# Editing a nanobody against MJ0789, side chain by side chain

The target was the uncharacterized protein MJ0789 from Methanocaldococcus jannaschii.

Target sequence: MKVKIDYDYENDNLLVYKEGAKSKKTLDLDDILIDFDENGDVVGIEILNASKLFNVDKYDLLKNLIKFEAVGKITKDLITLNIKLYLLRRKKEIIKESVVKGLNTIGLKEGEVVIG

Starting nanobody, numbered sequentially rather than by an antibody scheme: EVQVVESGGGLVQPGGSLRLSCAASGFTSSSDLIYLGWYRQAPGNQHERVAIIAIGGRTYYPDSVKGRFTISRDNAKNTGYLQMNSLKSEDTAVYYCATRARDSSGRRGLYWGQGTQVTVSS

Folding the sequences together gives this model.
């Protein structure tokens, strides 16, 4: 399935999702909402206040964001999510990274999850 | 089909309070209501998000309303509320409820109500 990136400039909301995928569960991890399918795979991620989380200009998210990667490690009790934004300005690639941690409150299957 | 209906707008003096309601329907479980948000639009401006309550109960507010507005949800009624206190003239706007929800097929969408007018005027 094709991954889509949609940035709402006015509300600073970054949505990354697999087009056409079905969502079954959603985890609320601070400013991040993570959607999982019936198999436990990540099918979407929505980042509220994204420019603040990554300390970037909203214009960069609107115009210069070329790639999104997120890799998560899920244990029984904890989720760690490493998120990378790839920005292209004047043909130079810049990577912005954030690591977010939280509790596995909805009983997600242990392992590694990837989107992007 | 997921549907959203707002109510509770009106005319109030500066310093006053209003409570807005957002009735959402068209999904089978409260866990399908991923988040409920309130947005406002004054004439000539774009939408401003003023509150979100997420499925886990976390709330988010911009600095312009933090401390004055409180969002809540009643999962038994699939209804969200926005308590607006210490209202100012700059809070005058049409307030829209929007929900991010899964429909019966598991598809995610953002669904908007028609809006309710809030006017703060002395």
């Amino acid at each position: 399935m094709k991954v889509k990136i949609d940035y709402d400039y006015e509300n600073d909301n970054l949505l990354v999702y697999k087009e056409g995928a079905k969502s079954k569960k959603t985890l609320d991890l601070d400013d991040i909402l993570i959607d999982f399918d019936e198999n436990g795979d990540v099918v979407g991620i929505e980042i509220l206040n994204a420019s603040k989380l990554f300390n970037v200009d909203k214009y960069d998210l609107l115009k210069n964001l070329i790639k999104f990667e997120a890799v998560g490690k899920i244990t029984k009790d904890l989720i760690t999510l490493n998120i990378k934004l790839y920005l292209l300005r004047r043909k130079k690639e810049i990577i912005k990274e954030s690591v977010v941690k939280g509790l596995n409150t909805i009983g997600l299957k242990e392992g590694e999850v990837v989107i992007g | 089909e997921v549907q959203v209906v707002e109510s509770g707008g009106g005319l109030v003096q500066p310093g006053g309070s209003l409570r807005l309601s957002c009735a959402a329907s068209g999904f089978t479980s409260s866990s399908d209501l991923i988040y409920l948000g309130w947005y406002r639009q004054a004439p000539g401006n774009q939408h401003e998000r003023v509150a979100i309550i997420a499925i886990g109960g976390r709330t988010y507010y911009p600095d312009s309303v933090k401390g004055r507005f409180t969002i809540s949800r009643d999962n038994a009624k699939n209804t969200g509320y926005l308590q607006m206190n210490s209202l100012k003239s700059e809070d005058t706007a049409v307030y829209y409820c929007a929900t991010r929800a899964r429909d019966s097929s598991g598809r995610r969408g953002l669904y908007w109500g028609q809006g309710t007018q809030v006017t703060v005027s002395s």

Every structure and outcome here came from computed predictions of the interface, not from measurements.

## 1. Y60K

Y60K, in the binder's CDR2, made no clear difference in silico. The tyrosine had hydrogen-bonded to target D28 and the D30 backbone while resting against D30, D31 and L48. Lysine replaced those contacts with salt bridges to D30 and D31, but binder R58 lost its own bridge to D30. The trade appeared roughly even, and the starting design remained the template, the best design so far.

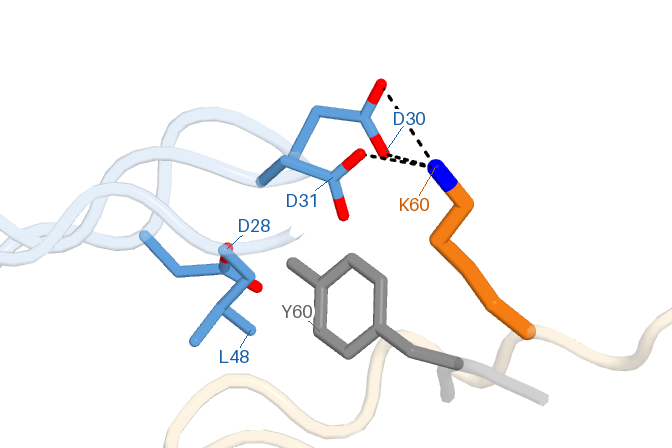
Y60K beside target D28, D30, D31 and L48, with the old side chain gray, the new one orange and target residues blue. Each close-up shows one of several predicted models, with close polar atoms joined by dashes; the discussion ignores those that don't recur across predictions.

## 2. S31E

The calculation was indifferent to S31E in CDR1. Neither serine nor glutamate held a steady contact with the target, so the added charge had no partner across the interface. The edit was dropped.

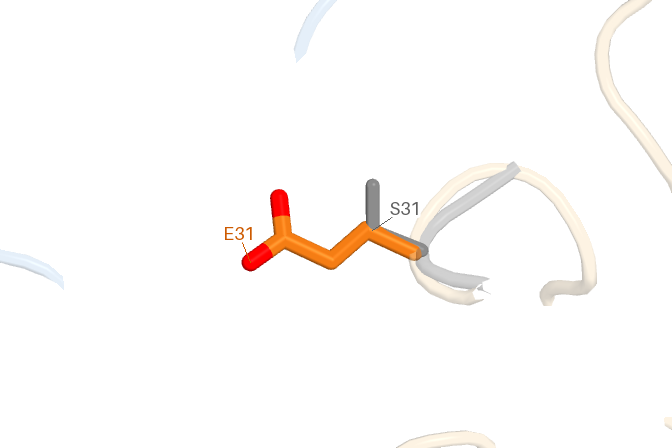
S31E, with no target residue near enough to draw.

## 3. Y60F

Y60F performed about as well as the template in silico and was not kept. Without its hydroxyl, the ring lost the hydrogen bonds to target D28 and D30 and settled against N49. Binder Y35 gained a hydrogen bond to target N13, which may have helped offset the loss.

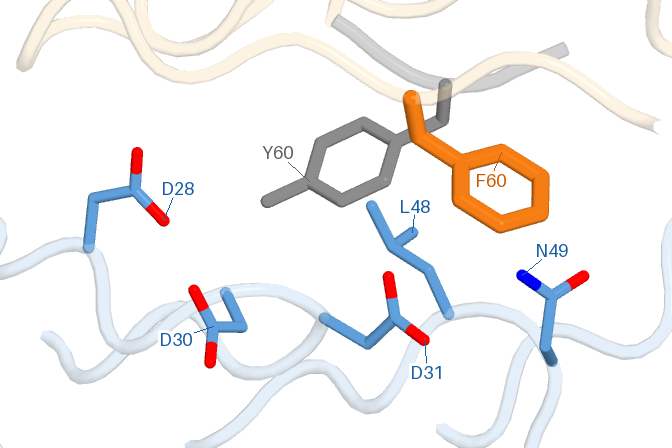
Y60F with target D28, D30, D31, L48 and N49.

## 4. G56S, Y60K and R107Y

Together, G56S and Y60K in CDR2 and R107Y in CDR3 outperformed the template by a wide margin in silico. Glycine 56 had only grazed target D28, whereas serine sat against it and formed a hydrogen bond. Lysine again bridged target D30 and D31. Tyrosine 107 lay against target K22, a lysine that the like-charged arginine had hardly reached.

Y60K alone had been neutral, so the gain probably involved the other edits or the combination. All three entered the template.

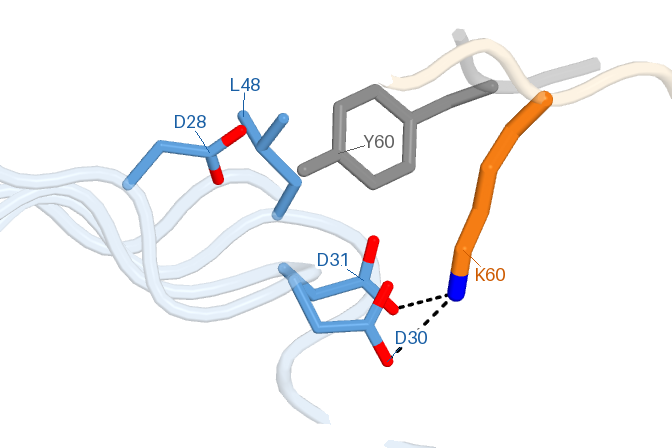
Y60K among target D28, D30, D31 and L48.

## 5. A54T

A54T in CDR2 was predicted to stabilize the complex and was carried forward. Alanine had scarcely reached target D28, but threonine hydrogen-bonded to it, and binder I52 came to rest on target L48. A carboxylate can accept several hydrogen bonds, so another small hydroxyl donor plausibly suited D28, even though binder R58 lost its salt bridge to target D30.

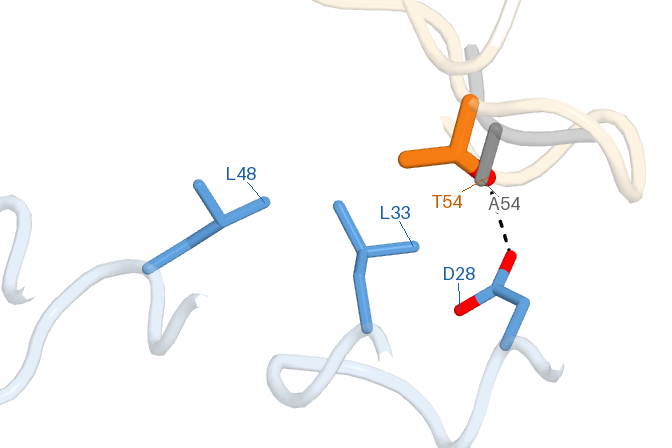
A54T with target D28, L33 and L48.

## 6. Y35R, R58F and K60H

Combining Y35R in CDR1 with R58F and K60H in CDR2 was strongly disfavored by the calculation. Arginine 35 stayed against target L33 and E46, turning a hydrogen bond to E46 into a salt bridge. Phenylalanine 58, however, gave up the bridge to target D28, and histidine 60 abandoned those to D30 and D31 for a contact with N49.

Removing two positive charges from this acidic patch was a likely cause, though no edit was tested alone. The template stood.

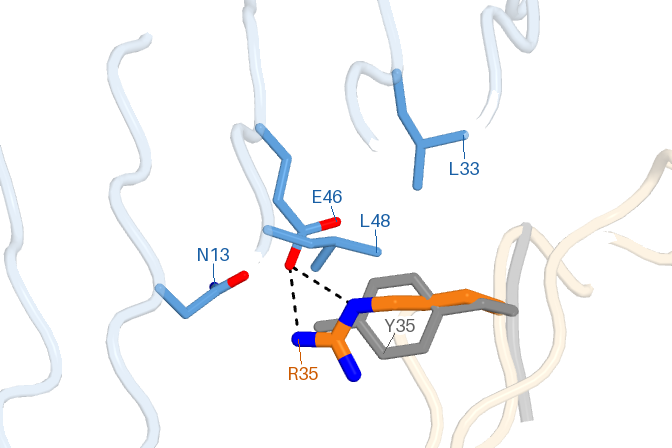
Y35R with target N13, L33, E46 and L48.

## 7. S29L and S105D

S29L in CDR1 and S105D in CDR3 left predicted stability essentially unchanged. Position 29 had no lasting target contact before or after. At 105, a backbone hydrogen bond to target K22 faded to a glancing touch. Neither edit was adopted from this variant.

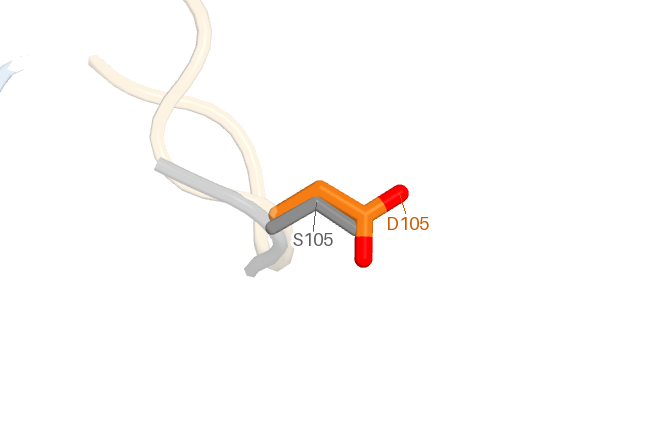
S105D, with no target residue within drawing range.

## 8. K60R

K60R in CDR2 was neither favored nor disfavored by the calculation. Arginine made the same salt bridges to target D30 and D31, suggesting that either positive side chain could serve here. The template kept lysine.

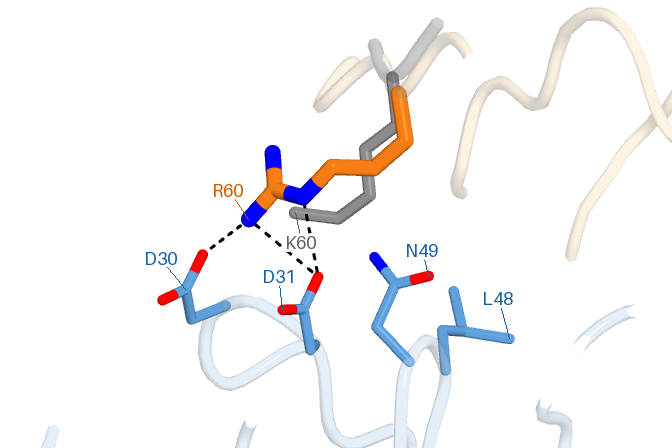
K60R with target D30, D31, L48 and N49.

## 9. S104P, S105D and Y107L

The CDR3 edits S104P, S105D and Y107L roughly matched the template in silico and were set aside. Proline, like the serine before it, made no steady target contact. Position 105 again lost its backbone hydrogen bond to target K22, and leucine only skimmed target G20, A21 and K22, where tyrosine had leaned on the latter two. Gains in CDR2, including a restored bridge from binder R58 to target D30, may have compensated.

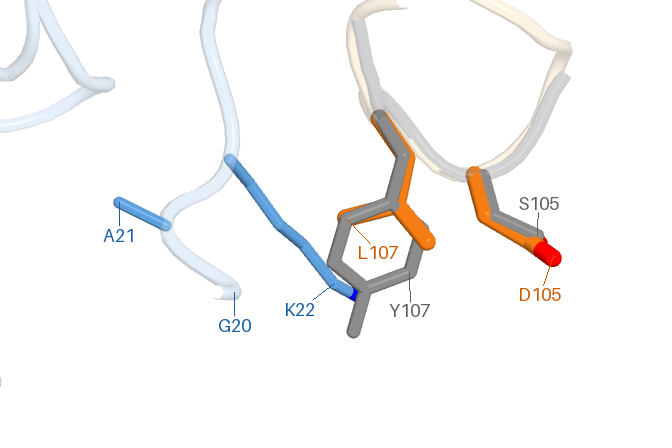
Y107L and S105D near target G20, A21 and K22.

## 10. Y35T and S105D

The calculation favored Y35T in CDR1 paired with S105D in CDR3, and this variant became the template. Both positions actually lost contact. Tyrosine had lain against target L33 and E46 and hydrogen-bonded to E46, while threonine hardly reached either. Aspartate again only brushed target K22.

Elsewhere, binder T54, I55 and R100 gained contacts with target L33, T26 and L15, respectively. A smaller residue at 35 may have let its neighbors settle closer. The earlier neutral variants containing S105D fit that reading, but Y35T was never tested alone.

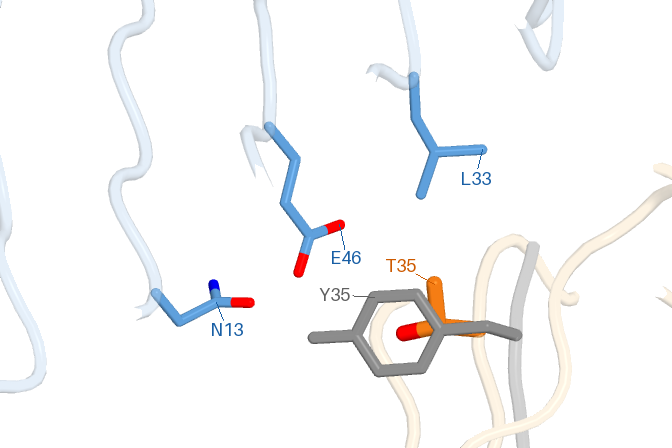
Y35T with target N13, L33 and E46.

## 11. T54V and R108V

With T54V in CDR2 and R108V in CDR3, predicted stability stayed about level. Valine 54 kept the contact with target L33 but could not hydrogen-bond to D28. Valine 108 lost arginine's salt bridge to target D35 and its hydrogen bonds to the A21 and V43 backbones.

Binder R58 and D105 gained hydrogen bonds, yet the contacts did not readily explain why such losses cost so little. The template was retained.

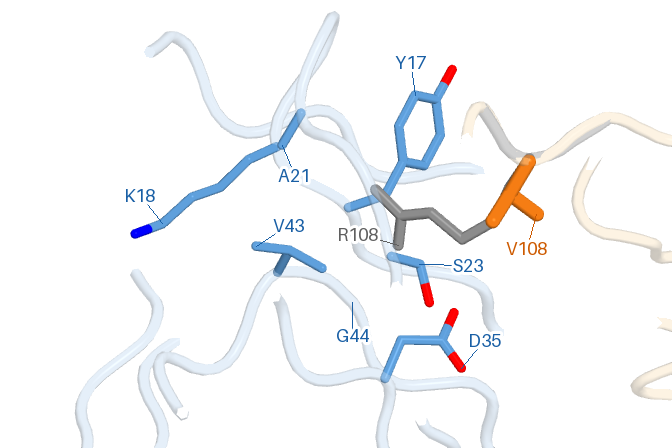
R108V with target residues including A21, S23, D35 and V43.

## 12. S29L

On its own, S29L slightly outperformed the template in silico and was kept. Neither side chain at this CDR1 position steadily touched the target, so the contacts offered no explanation. The same edit had been part of a neutral pair in variant 7, suggesting a small or context-dependent effect.

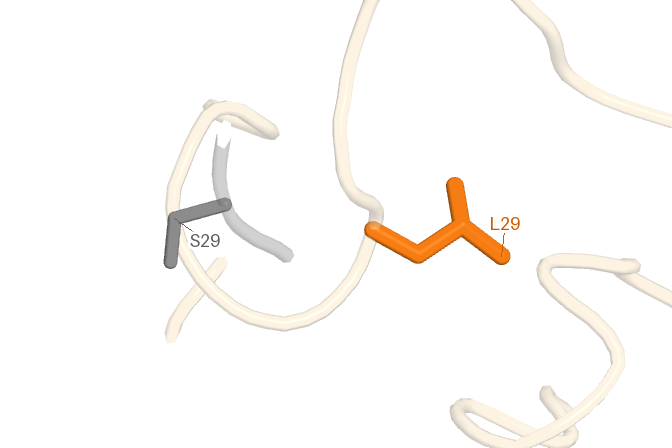
S29L, with the old binder laid onto the new pose and no target residue close enough to draw.

## 13. D105Q

D105Q in CDR3 probably underperformed in silico and was not adopted. Glutamine recovered the backbone hydrogen bond to target K22, but binder R58 lost its salt bridge to target D30. That loss may have mattered, although variant 5 had improved despite it.

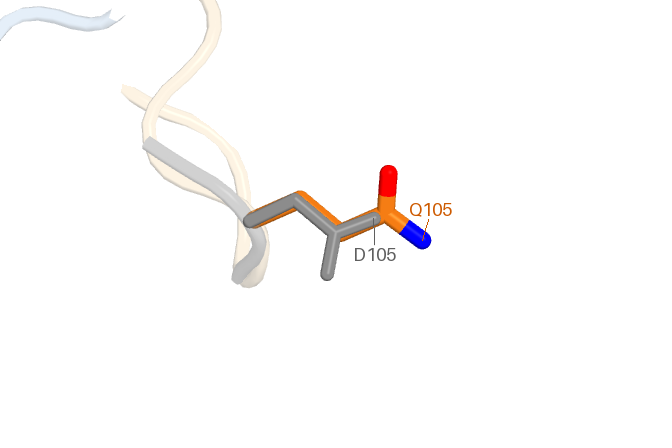
D105Q, with no target residue close enough to show.

## 14. S30A, L36M and Y107L

S30A and L36M in CDR1, with Y107L in CDR3, were predicted to destabilize the complex greatly. Positions 30 and 36 had no steady target contact in either form, while leucine 107 loosened tyrosine's hold on target G20 and K22. Binder framework residues H47 and R49 also lost hydrogen bonds to target N11 and N13.

Y107L had been tolerated in variant 9, so an indirect effect of the CDR1 edits on the binder's shape was possible, though unproven. None of the edits was kept.

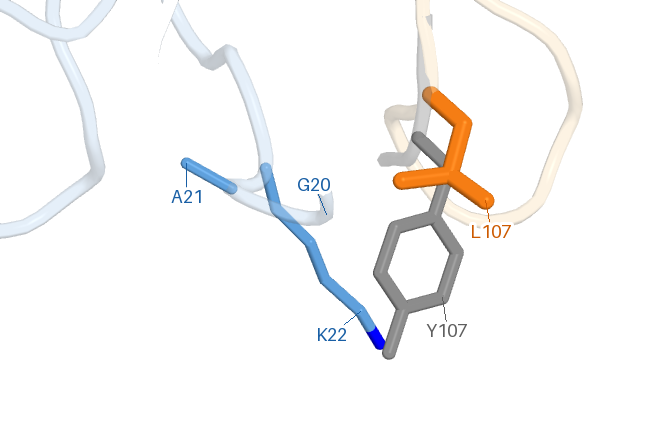
Y107L beside target G20, A21 and K22.

## 15. T35K, S56Y and R100L

T35K, S56Y and R100L, one in each CDR, underperformed severely in silico and were discarded. The variant could not be placed reliably on the target, so only the old contacts offered clues. Serine 56 had hydrogen-bonded to target D28, and arginine 100 had bridged target D35 and E46, while threonine 35 had made little contact. Crowding by larger residues and the loss of those salt bridges were both plausible causes.

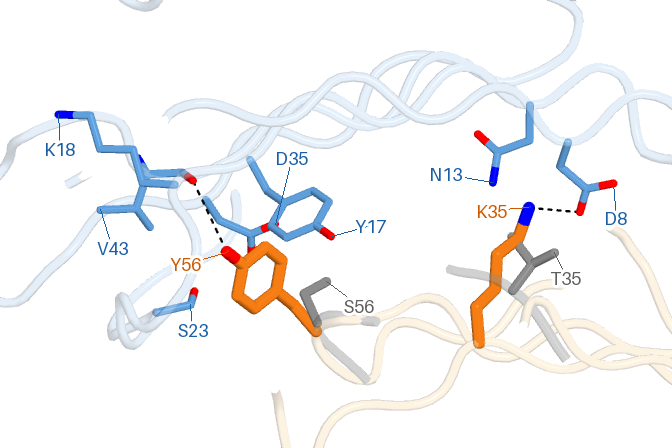
S56Y and T35K, with the old binder laid onto the new pose and target residues including N13, Y17, S23 and D35.

## What this target wants from a binder

The best design was variant 12, which carried S29L, Y35T, A54T, G56S, Y60K, S105D and R107Y and far outperformed the start in silico.

Final sequence: EVQVVESGGGLVQPGGSLRLSCAASGFTLSSDLITLGWYRQAPGNQHERVAIITISGRTKYPDSVKGRFTISRDNAKNTGYLQMNSLKSEDTAVYYCATRARDSDGYRGLYWGQGTQVTVSS

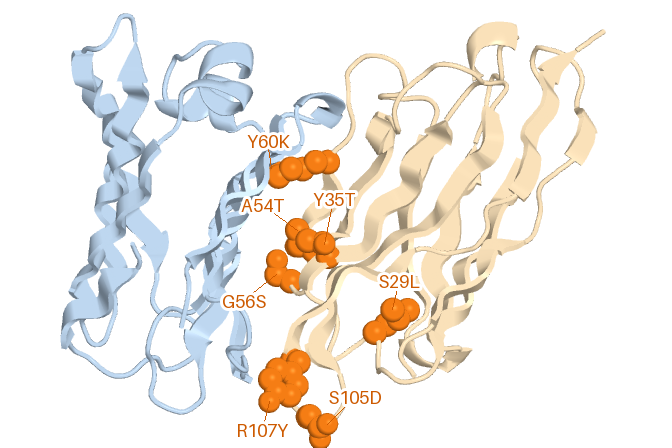
The whole final complex, with the target pale blue, the binder pale orange and side chains that differ from the start as orange spheres.

The predictions favored a CDR2 matched to the target's acidic D28, D30 and D31: small hydroxyl side chains at binder positions 54 and 56, and positive ones at 58 and 60. Lysine and arginine served about equally at 60.

In the modelled CDR3, R100 paired with target D35 and E46, R102 and the G106 backbone hydrogen-bonded to target S23, and Y107 covered target G20 and K22. Binder R108 also bridged to D35, but appeared replaceable in one combination. Framework residues Q46, H47 and R49 met target E10, N11 and N13. The calculation also favored a small threonine at binder position 35 alongside aspartate at 105, and slightly favored leucine at 29.

The predictions argued against combinations that removed the positive charges at both 58 and 60, or that put bulk at 35 and 56 while removing R100. They also disfavored S30A and L36M together with the loss of the aromatic ring at 107.